User: The target is a DUF6957 domain-containing protein from Pseudomonadaceae: MPTLNEMTNLLFGDGEPMQGATFTLEEAIEQAKTYATHKPFRIVRDWIWADLDVGEKIALDLESRGTNPVMVYAHEVMYDSTSRFEPGNWVRTTPLIRFTPPGFFETRNTVYVLIGEGKRKTTSLDAIMSIH

The starting binder is this nanobody: QVQLVESGGGMVQPGGSLRLSCAASGFTFDDYYMSWVRRAPGKGPEWVSVIYDIADYPSYADSVEGRFTISRDNAKNTLYLQMNSLKPEDTALYYCARGDGGSTVLYYEYWGQGTQVTVSS

Computed backbone of the complex, before any changes:
């Protein structure tokens, strides 16, 4: 179980600056439609690229599924092609399949367009899974 | 086609226990967040618990933490909720839900029909 400090550091603490796409919302939607022809997509900002500090067994399991030990937590979903998110809702992704510059974070079932500046952090699986 | 079928509900006295099951089919169970959500009479949906397949890592609403346990059996494509120390306020229709990202309960794509849990004297 993570401490309050671990969760606070993940959500609000310092991290390595990381640049996403410099699209306006309208540009991001158009770019996402071109990129994600067979998947839903979400445009997010104020995001955290979370490198997952996991043991070798979990890392190998993720690799065997074609994924990487990386998730994104975003404080703000700005647009959702499925119309299921309300403006301002947060999201935690499933693990990364592929990242394509300048900001296309692709998971098995969804493409997240990371816009603006975010942060990159290393976190435990316990900490990111405790966000609710 | 995606199907989620809940079972295991019933009537129980305060302090009692129930185990809910959710049979899943039509998708790769491992690739999604799976959640339990409940709806009490006259209330909107309330998130109860979520699990993702990496290390069977669960999370719980404050109101049920320490009393409920979510689990999954990937060989059987089944999600479980063990409910202990049940209280009258746990009375609700309990749904199993699937999502492609974790967030609030309103953003899950597929829901089952629900199974009724009634806690009364």

All structures and binding outcomes here come from computational predictions, not measurements. Would T104->S be expected to help or hurt the interaction with the target?

Expert: It is predicted to help. Binder position 104, in CDR3, only grazes target W90 as either threonine or serine. The substitution removes a methyl group and keeps the hydroxyl, but the contacts do not explain the gain. This mutant becomes the parent sequence.

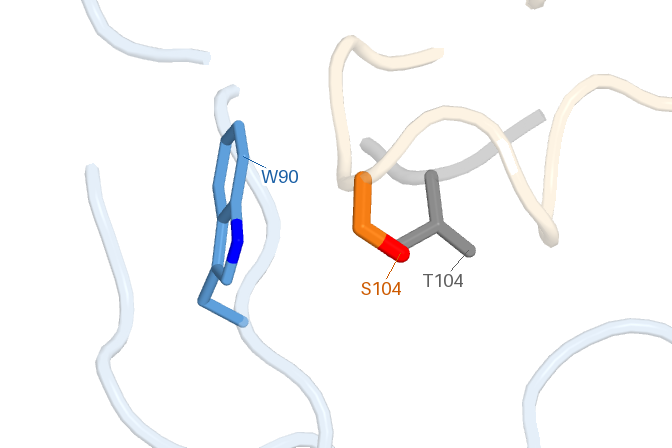
T104->S beside target W90, with the old side chain in gray, the new one in orange and target residues in blue. Throughout, dashed lines are the polar contacts of just the one model drawn; the description keeps to bonds found in a majority of the models.

User: With E109->D, does the modelled binder become less sticky toward the target?

Expert: No, it is predicted to be about equally sticky. In CDR3, E109 rests against target R84 and forms a salt bridge with it. Aspartate, one carbon shorter, keeps the charge and the packing but loses the bridge, apparently at little cost. The parent sequence keeps E109.

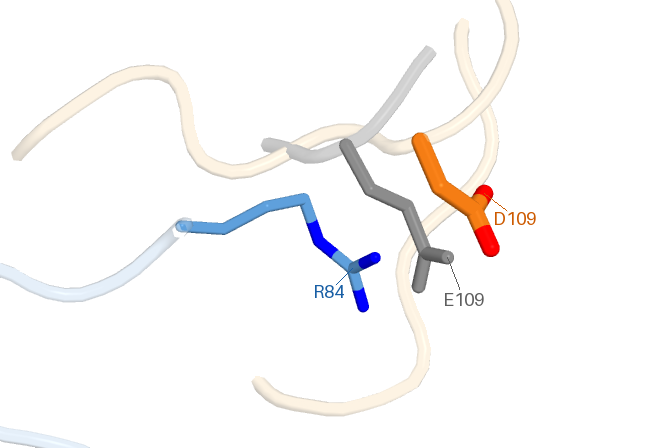
E109->D beside target R84.

User: Is G101->K + G102->A predicted to strengthen the binder's hold on the target?

Expert: No, predicted binding gets far weaker. In the parent's CDR3, G101 lightly touches target R42, V91, R92 and Y112, while G102 makes a backbone-to-backbone hydrogen bond with target R92. The mutant cannot be placed reliably. Added side chains may crowd the loop or restrict its shape, but neither substitution can be singled out, and neither is kept.

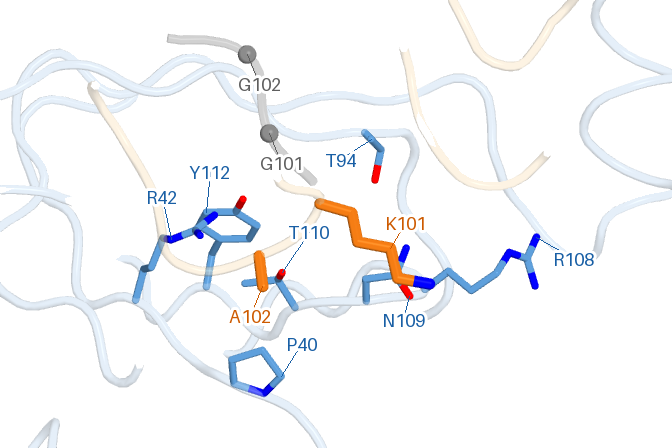
G101->K + G102->A laid onto the parent's pose, near target R42, T94, N109 and Y112.

User: What does G102->A + S103->R do to computed affinity?

Expert: It reduces computed affinity. Binder A102 loses the backbone bond to target R92. Next along CDR3, S103 lies against target F85 and hydrogen-bonds to the backbone of target W90, whereas arginine only brushes W90. In CDR1, D31 trades its salt bridge with target R108 for hydrogen bonds to that residue's backbone and to target T94. The lost CDR3 bonds plausibly account for the decline, and the parent sequence stays.

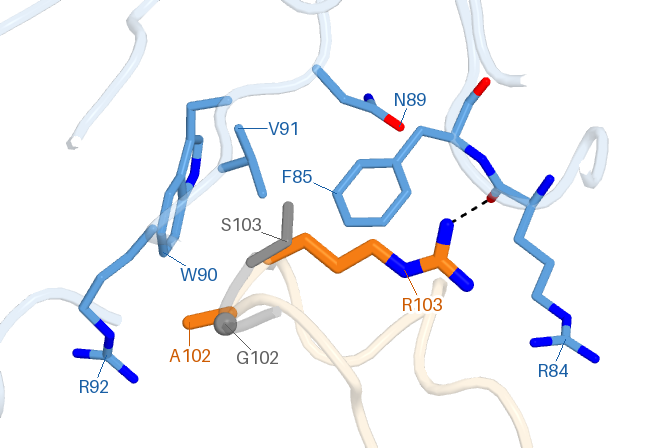
G102->A + S103->R with target F85, W90, V91 and R92.

User: Where does G101->P land relative to the parent sequence?

Expert: Far below it in the predictions. Glycine's light contacts around target R42 and R92 give way to a complex too uncertain to interpret. Proline restricts the backbone and removes its amide hydrogen, so CDR3 may need the flexibility or small size of glycine here. G101 stays.

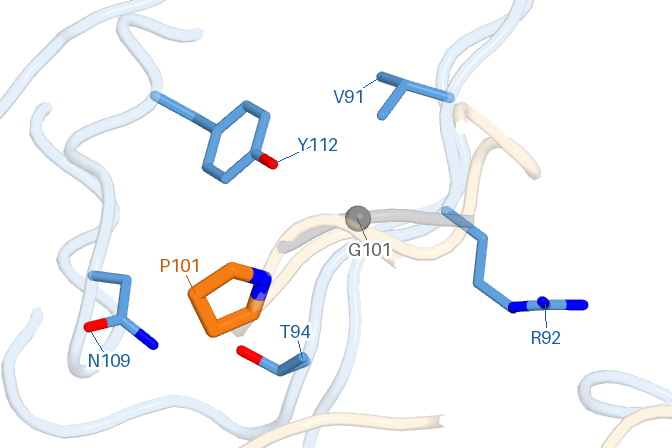
G101->P laid onto the parent's pose, near target V91, R92, T94, N109 and Y112.

User: True or false: with G102->W + S103->L, the binder is no longer expected to bind as well as the parent sequence.

Expert: True, it is expected to bind far less well. The parent uses these positions to hydrogen-bond to the target backbone at R92 and W90, and the mutant has no dependable binding arrangement. Two bulky hydrophobic side chains may fit poorly so close to that backbone, and leucine lacks serine's hydroxyl. The pair is dropped.

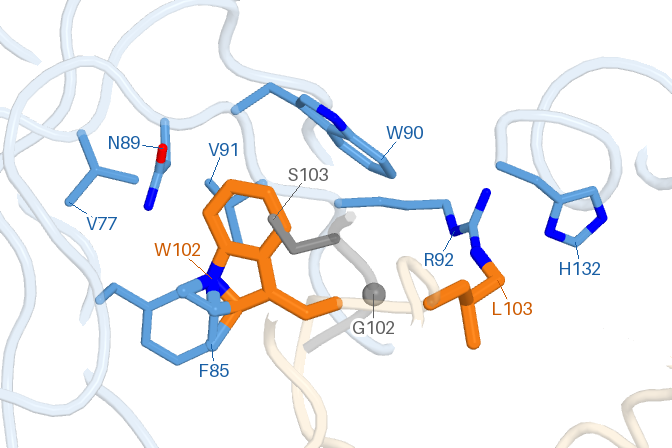
G102->W + S103->L with target F85, N89, W90 and R92.

User: Would I51->N + S104->L help or hurt the modelled interaction?

Expert: It is predicted to hurt greatly. Binder position 51, in CDR2, has no consistent target contact before or after. Leucine at 104 loses serine's faint touch on target W90, and binder Y52 comes away from target M71. Asparagine might disturb the nanobody's own packing, or leucine might reshape CDR3, but the contacts alone do not explain so large a drop. Neither is carried forward.

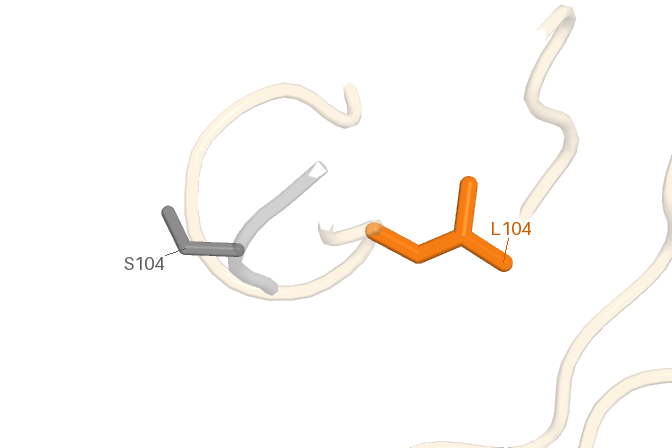
S104->L, with the parent binder laid onto the new pose and no target residue near enough to draw.

User: With S59->D, does the binder become less sticky in the predictions?

Expert: Yes, it is predicted to be much less sticky. In CDR2, S59 only skims target M129 and S130 in the parent, while aspartate packs against target H132 and hydrogen-bonds to it. Binder D100 also gains a salt bridge with target R84. However, binder Y33 and Y52 lose their packing on target T93 and M71, respectively. The new polar contacts may come at the expense of the wider fit, and S59 stays.

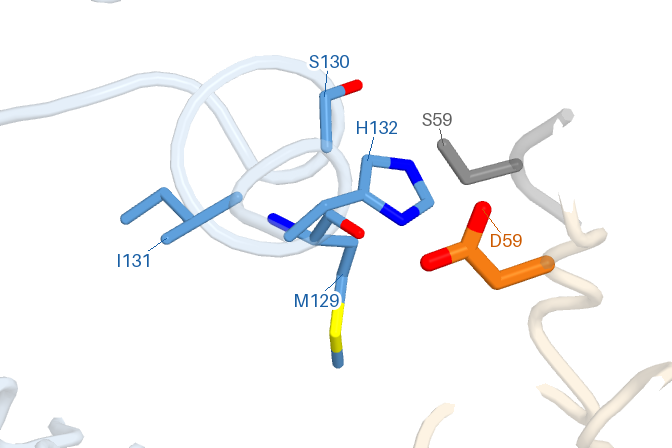
S59->D with target M129, S130, I131 and H132.

User: Does G102->V + Y107->G strengthen the computed hold on the target?

Expert: Yes, it strengthens predicted binding. Binder V102 keeps the backbone bond to target R92, so glycine is not essential there. Binder Y107 lies across target R84, F85, E86 and N89, hydrogen-bonding to the last two, while glycine makes only glancing contacts. Meanwhile, binder D100 exchanges its links to target R42 and T110 for hydrogen bonds to target T94, T107 and the N109 backbone. CDR3 may be settling into a better position, though neither substitution can take the credit alone. Both enter the parent sequence.

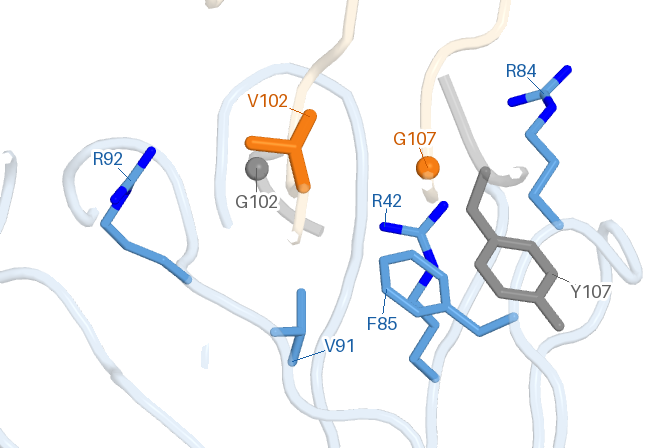
G102->V + Y107->G, with the parent binder laid onto the new pose, near target R42, R84, F85 and R92.

User: What does V102->G + S103->R do to predicted affinity?

Expert: It sharply reduces predicted affinity. The binder loses its hydrogen bonds to the target backbone at R92 and W90, although R103 still leans on target F85. Binder Y33 also loses its bond to target R92, and new polar contacts from binder S59 and D100 evidently do not compensate. Both mutants with R103 fare poorly, which casts suspicion on arginine, but both also alter position 102. The parent sequence is unchanged.

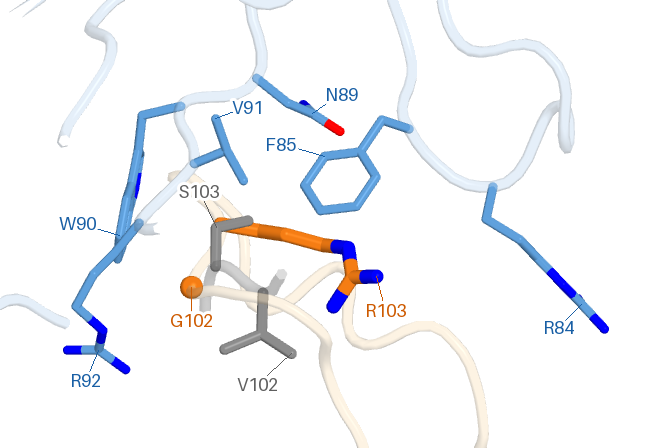
V102->G + S103->R with target F85, W90, V91 and R92.

User: Where does E109->D land relative to the current parent sequence?

Expert: Above it in the predictions. Aspartate again rests against target R84 without glutamate's salt bridge, and binder S103 loses its bond to the backbone of target W90. These contacts do not explain the improvement. The same substitution is neutral in the earlier parent, so its effect seems to depend on the surrounding CDR3. D109 is carried forward.

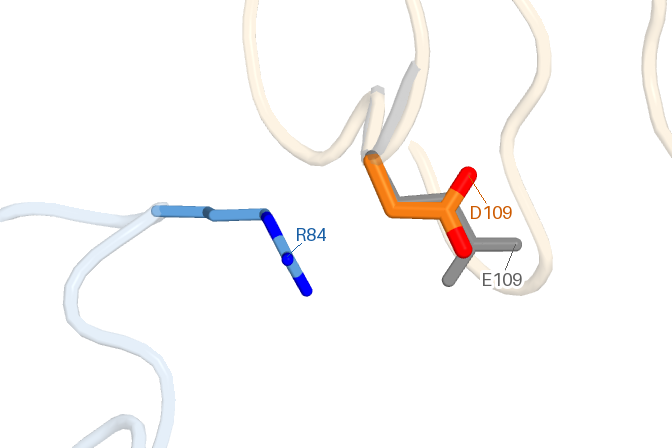
E109->D next to target R84.

User: True or false: with I54->W + L106->D, modelled binding falls short of the parent sequence.

Expert: False, it is predicted to bind better. In CDR2, I54 touches target D61 and L62, whereas tryptophan spreads over target I58, L62, M71, P95, L125 and M129, a hydrophobic patch suited to a large ring. In CDR3, L106 sits against target F85 and N89. Aspartate keeps the F85 contact and hydrogen-bonds to target N89 and the E86 backbone. The backbones of binder G107 and Y108 also gain bonds to target R84, though some other CDR2 contacts are lost. Either substitution could drive the gain, and both join the parent sequence.

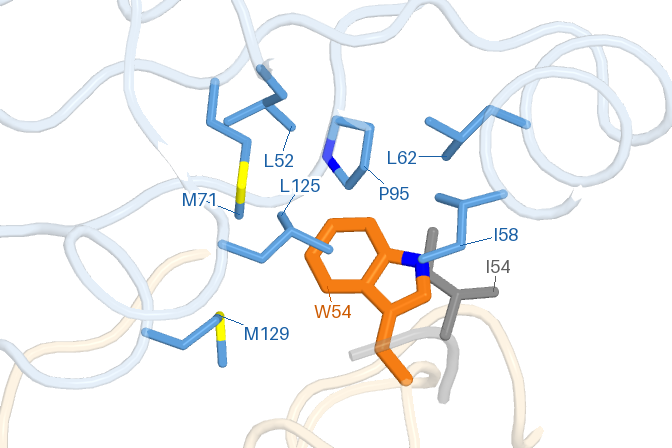
I54->W among target I58, L62, M71, P95, L125 and M129.

User: Would S104->K + D109->L be expected to help or hurt?

Expert: It is expected to hurt badly. Binder S104 only grazes target W90 and H132, and binder D109 now just brushes target R84, yet the mutant has no trustworthy placement. Adding a positive charge and removing a negative one may be unfavorable against this arginine-rich surface. Both substitutions are discarded.

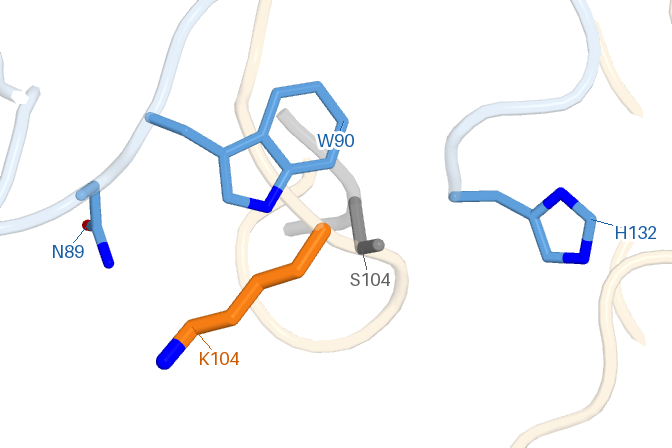
S104->K with target N89, W90 and H132.

User: With S104->V, does the modelled binder become less sticky?

Expert: Yes, far less sticky by prediction. Serine's slight contacts with target W90 and H132 do not explain this, and the mutant's pose is too uncertain to compare. Since serine also outperforms threonine, which branches like valine, the loop may prefer a small, unbranched, polar residue here. S104 stays.

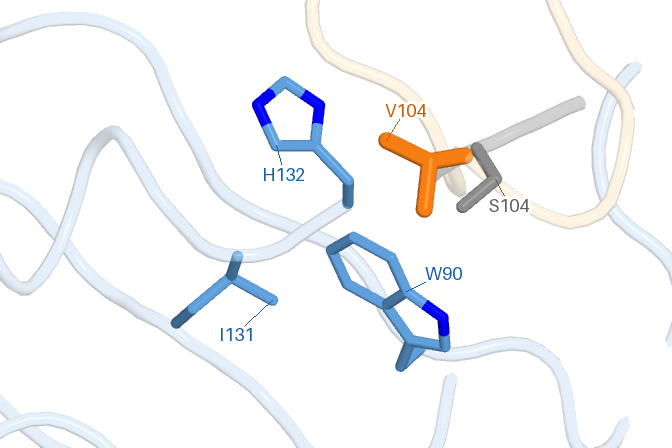
S104->V with target W90, I131 and H132.

User: Is G101->Q predicted to strengthen the hold on the target?

Expert: No, predicted binding becomes much weaker. Binder G101 now hydrogen-bonds through its backbone to target R42, and no reliable complex emerges with glutamine. Unlike proline, glutamine has an ordinary backbone, so the likely problem is lack of room or a loop shape that favors glycine. The parent sequence stands.

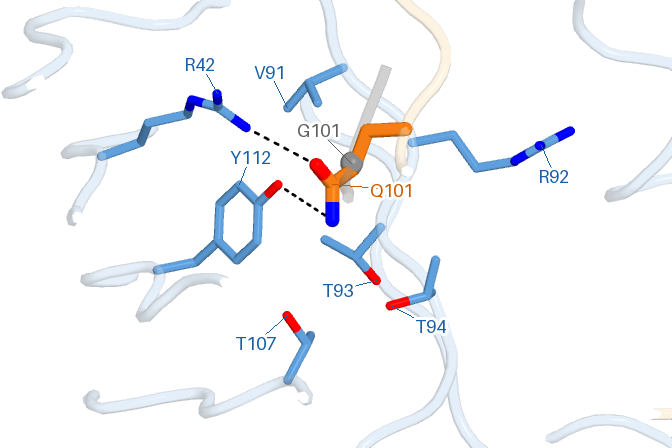
G101->Q with target R42, V91, R92 and Y112.

User: What does W54->M + G101->L do to computed affinity?

Expert: It greatly reduces computed affinity. Methionine stays on the hydrophobic patch, gaining target L52 but losing I58 and M129. Leucine presses against target R42, F85 and V91 without glycine's backbone bond to R42, and binder D106 loses its contacts with target F85 and E86. The other G101 mutants make leucine the likelier cause, though methionine may contribute. Neither is kept.

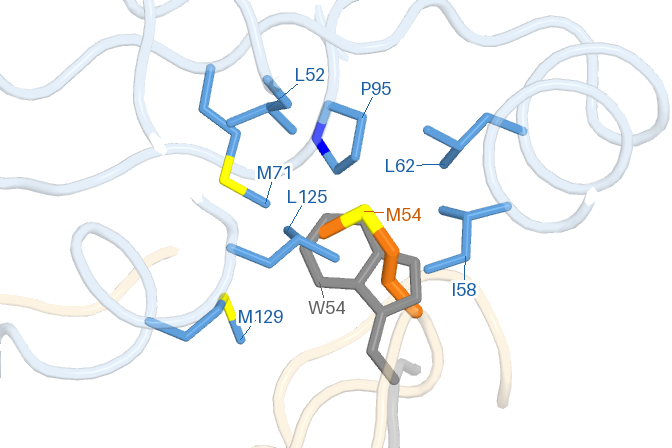
W54->M among target L52, I58, L62, M71, P95, L125 and M129.

User: Which design comes out best, and what does this target want from a binder?

Expert: The best design carries I54->W + G102->V + T104->S + L106->D + Y107->G + E109->D. It has a confidently modelled interface and is predicted to bind far better than the starting nanobody.

Its sequence is: QVQLVESGGGMVQPGGSLRLSCAASGFTFDDYYMSWVRRAPGKGPEWVSVIYDWADYPSYADSVEGRFTISRDNAKNTLYLQMNSLKPEDTALYYCARGDGVSSVDGYDYWGQGTQVTVSS

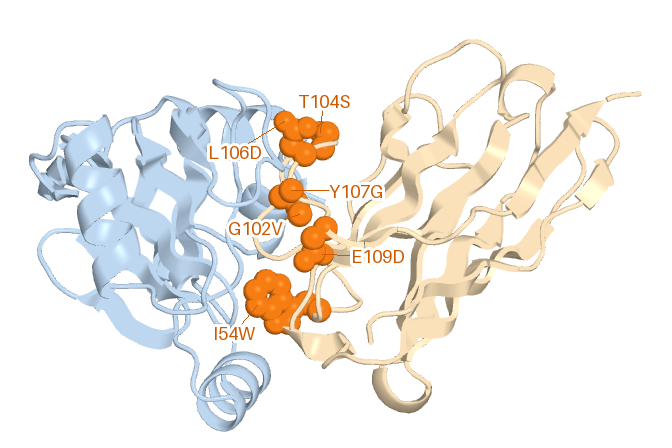
The whole final complex, with the target in pale blue, the binder in pale orange and side chains that differ from the start as orange spheres.

The predictions favor aromatic residues in CDR2, with W54 covering the target's hydrophobic patch around L62, M71 and L125, flanked by binder Y52 and Y57. Binder Y33 lies along target R92 to T94, while binder D31 forms salt bridges with target R65 and R108, and binder D53 also pairs with R65. These tyrosines and aspartates are never varied, so their value is inferred from contacts alone.

In CDR3, the predictions favor compact residues that make hydrogen bonds. Binder D100 bonds to target T94, T107 and T110, and binder S103 and D106 to target N89. The backbones of binder G101, V102 and G107 meet target R42, R92 and R84, respectively. Glycine at 101 and serine at 104 have the most direct support, and aspartate at 109 helps only alongside V102 and G107 in these comparisons.

The predictions argue against replacing binder G101, enlarging S104 or putting aspartate at 59. They also disfavor bulky residues at 103, although that evidence comes only from paired substitutions.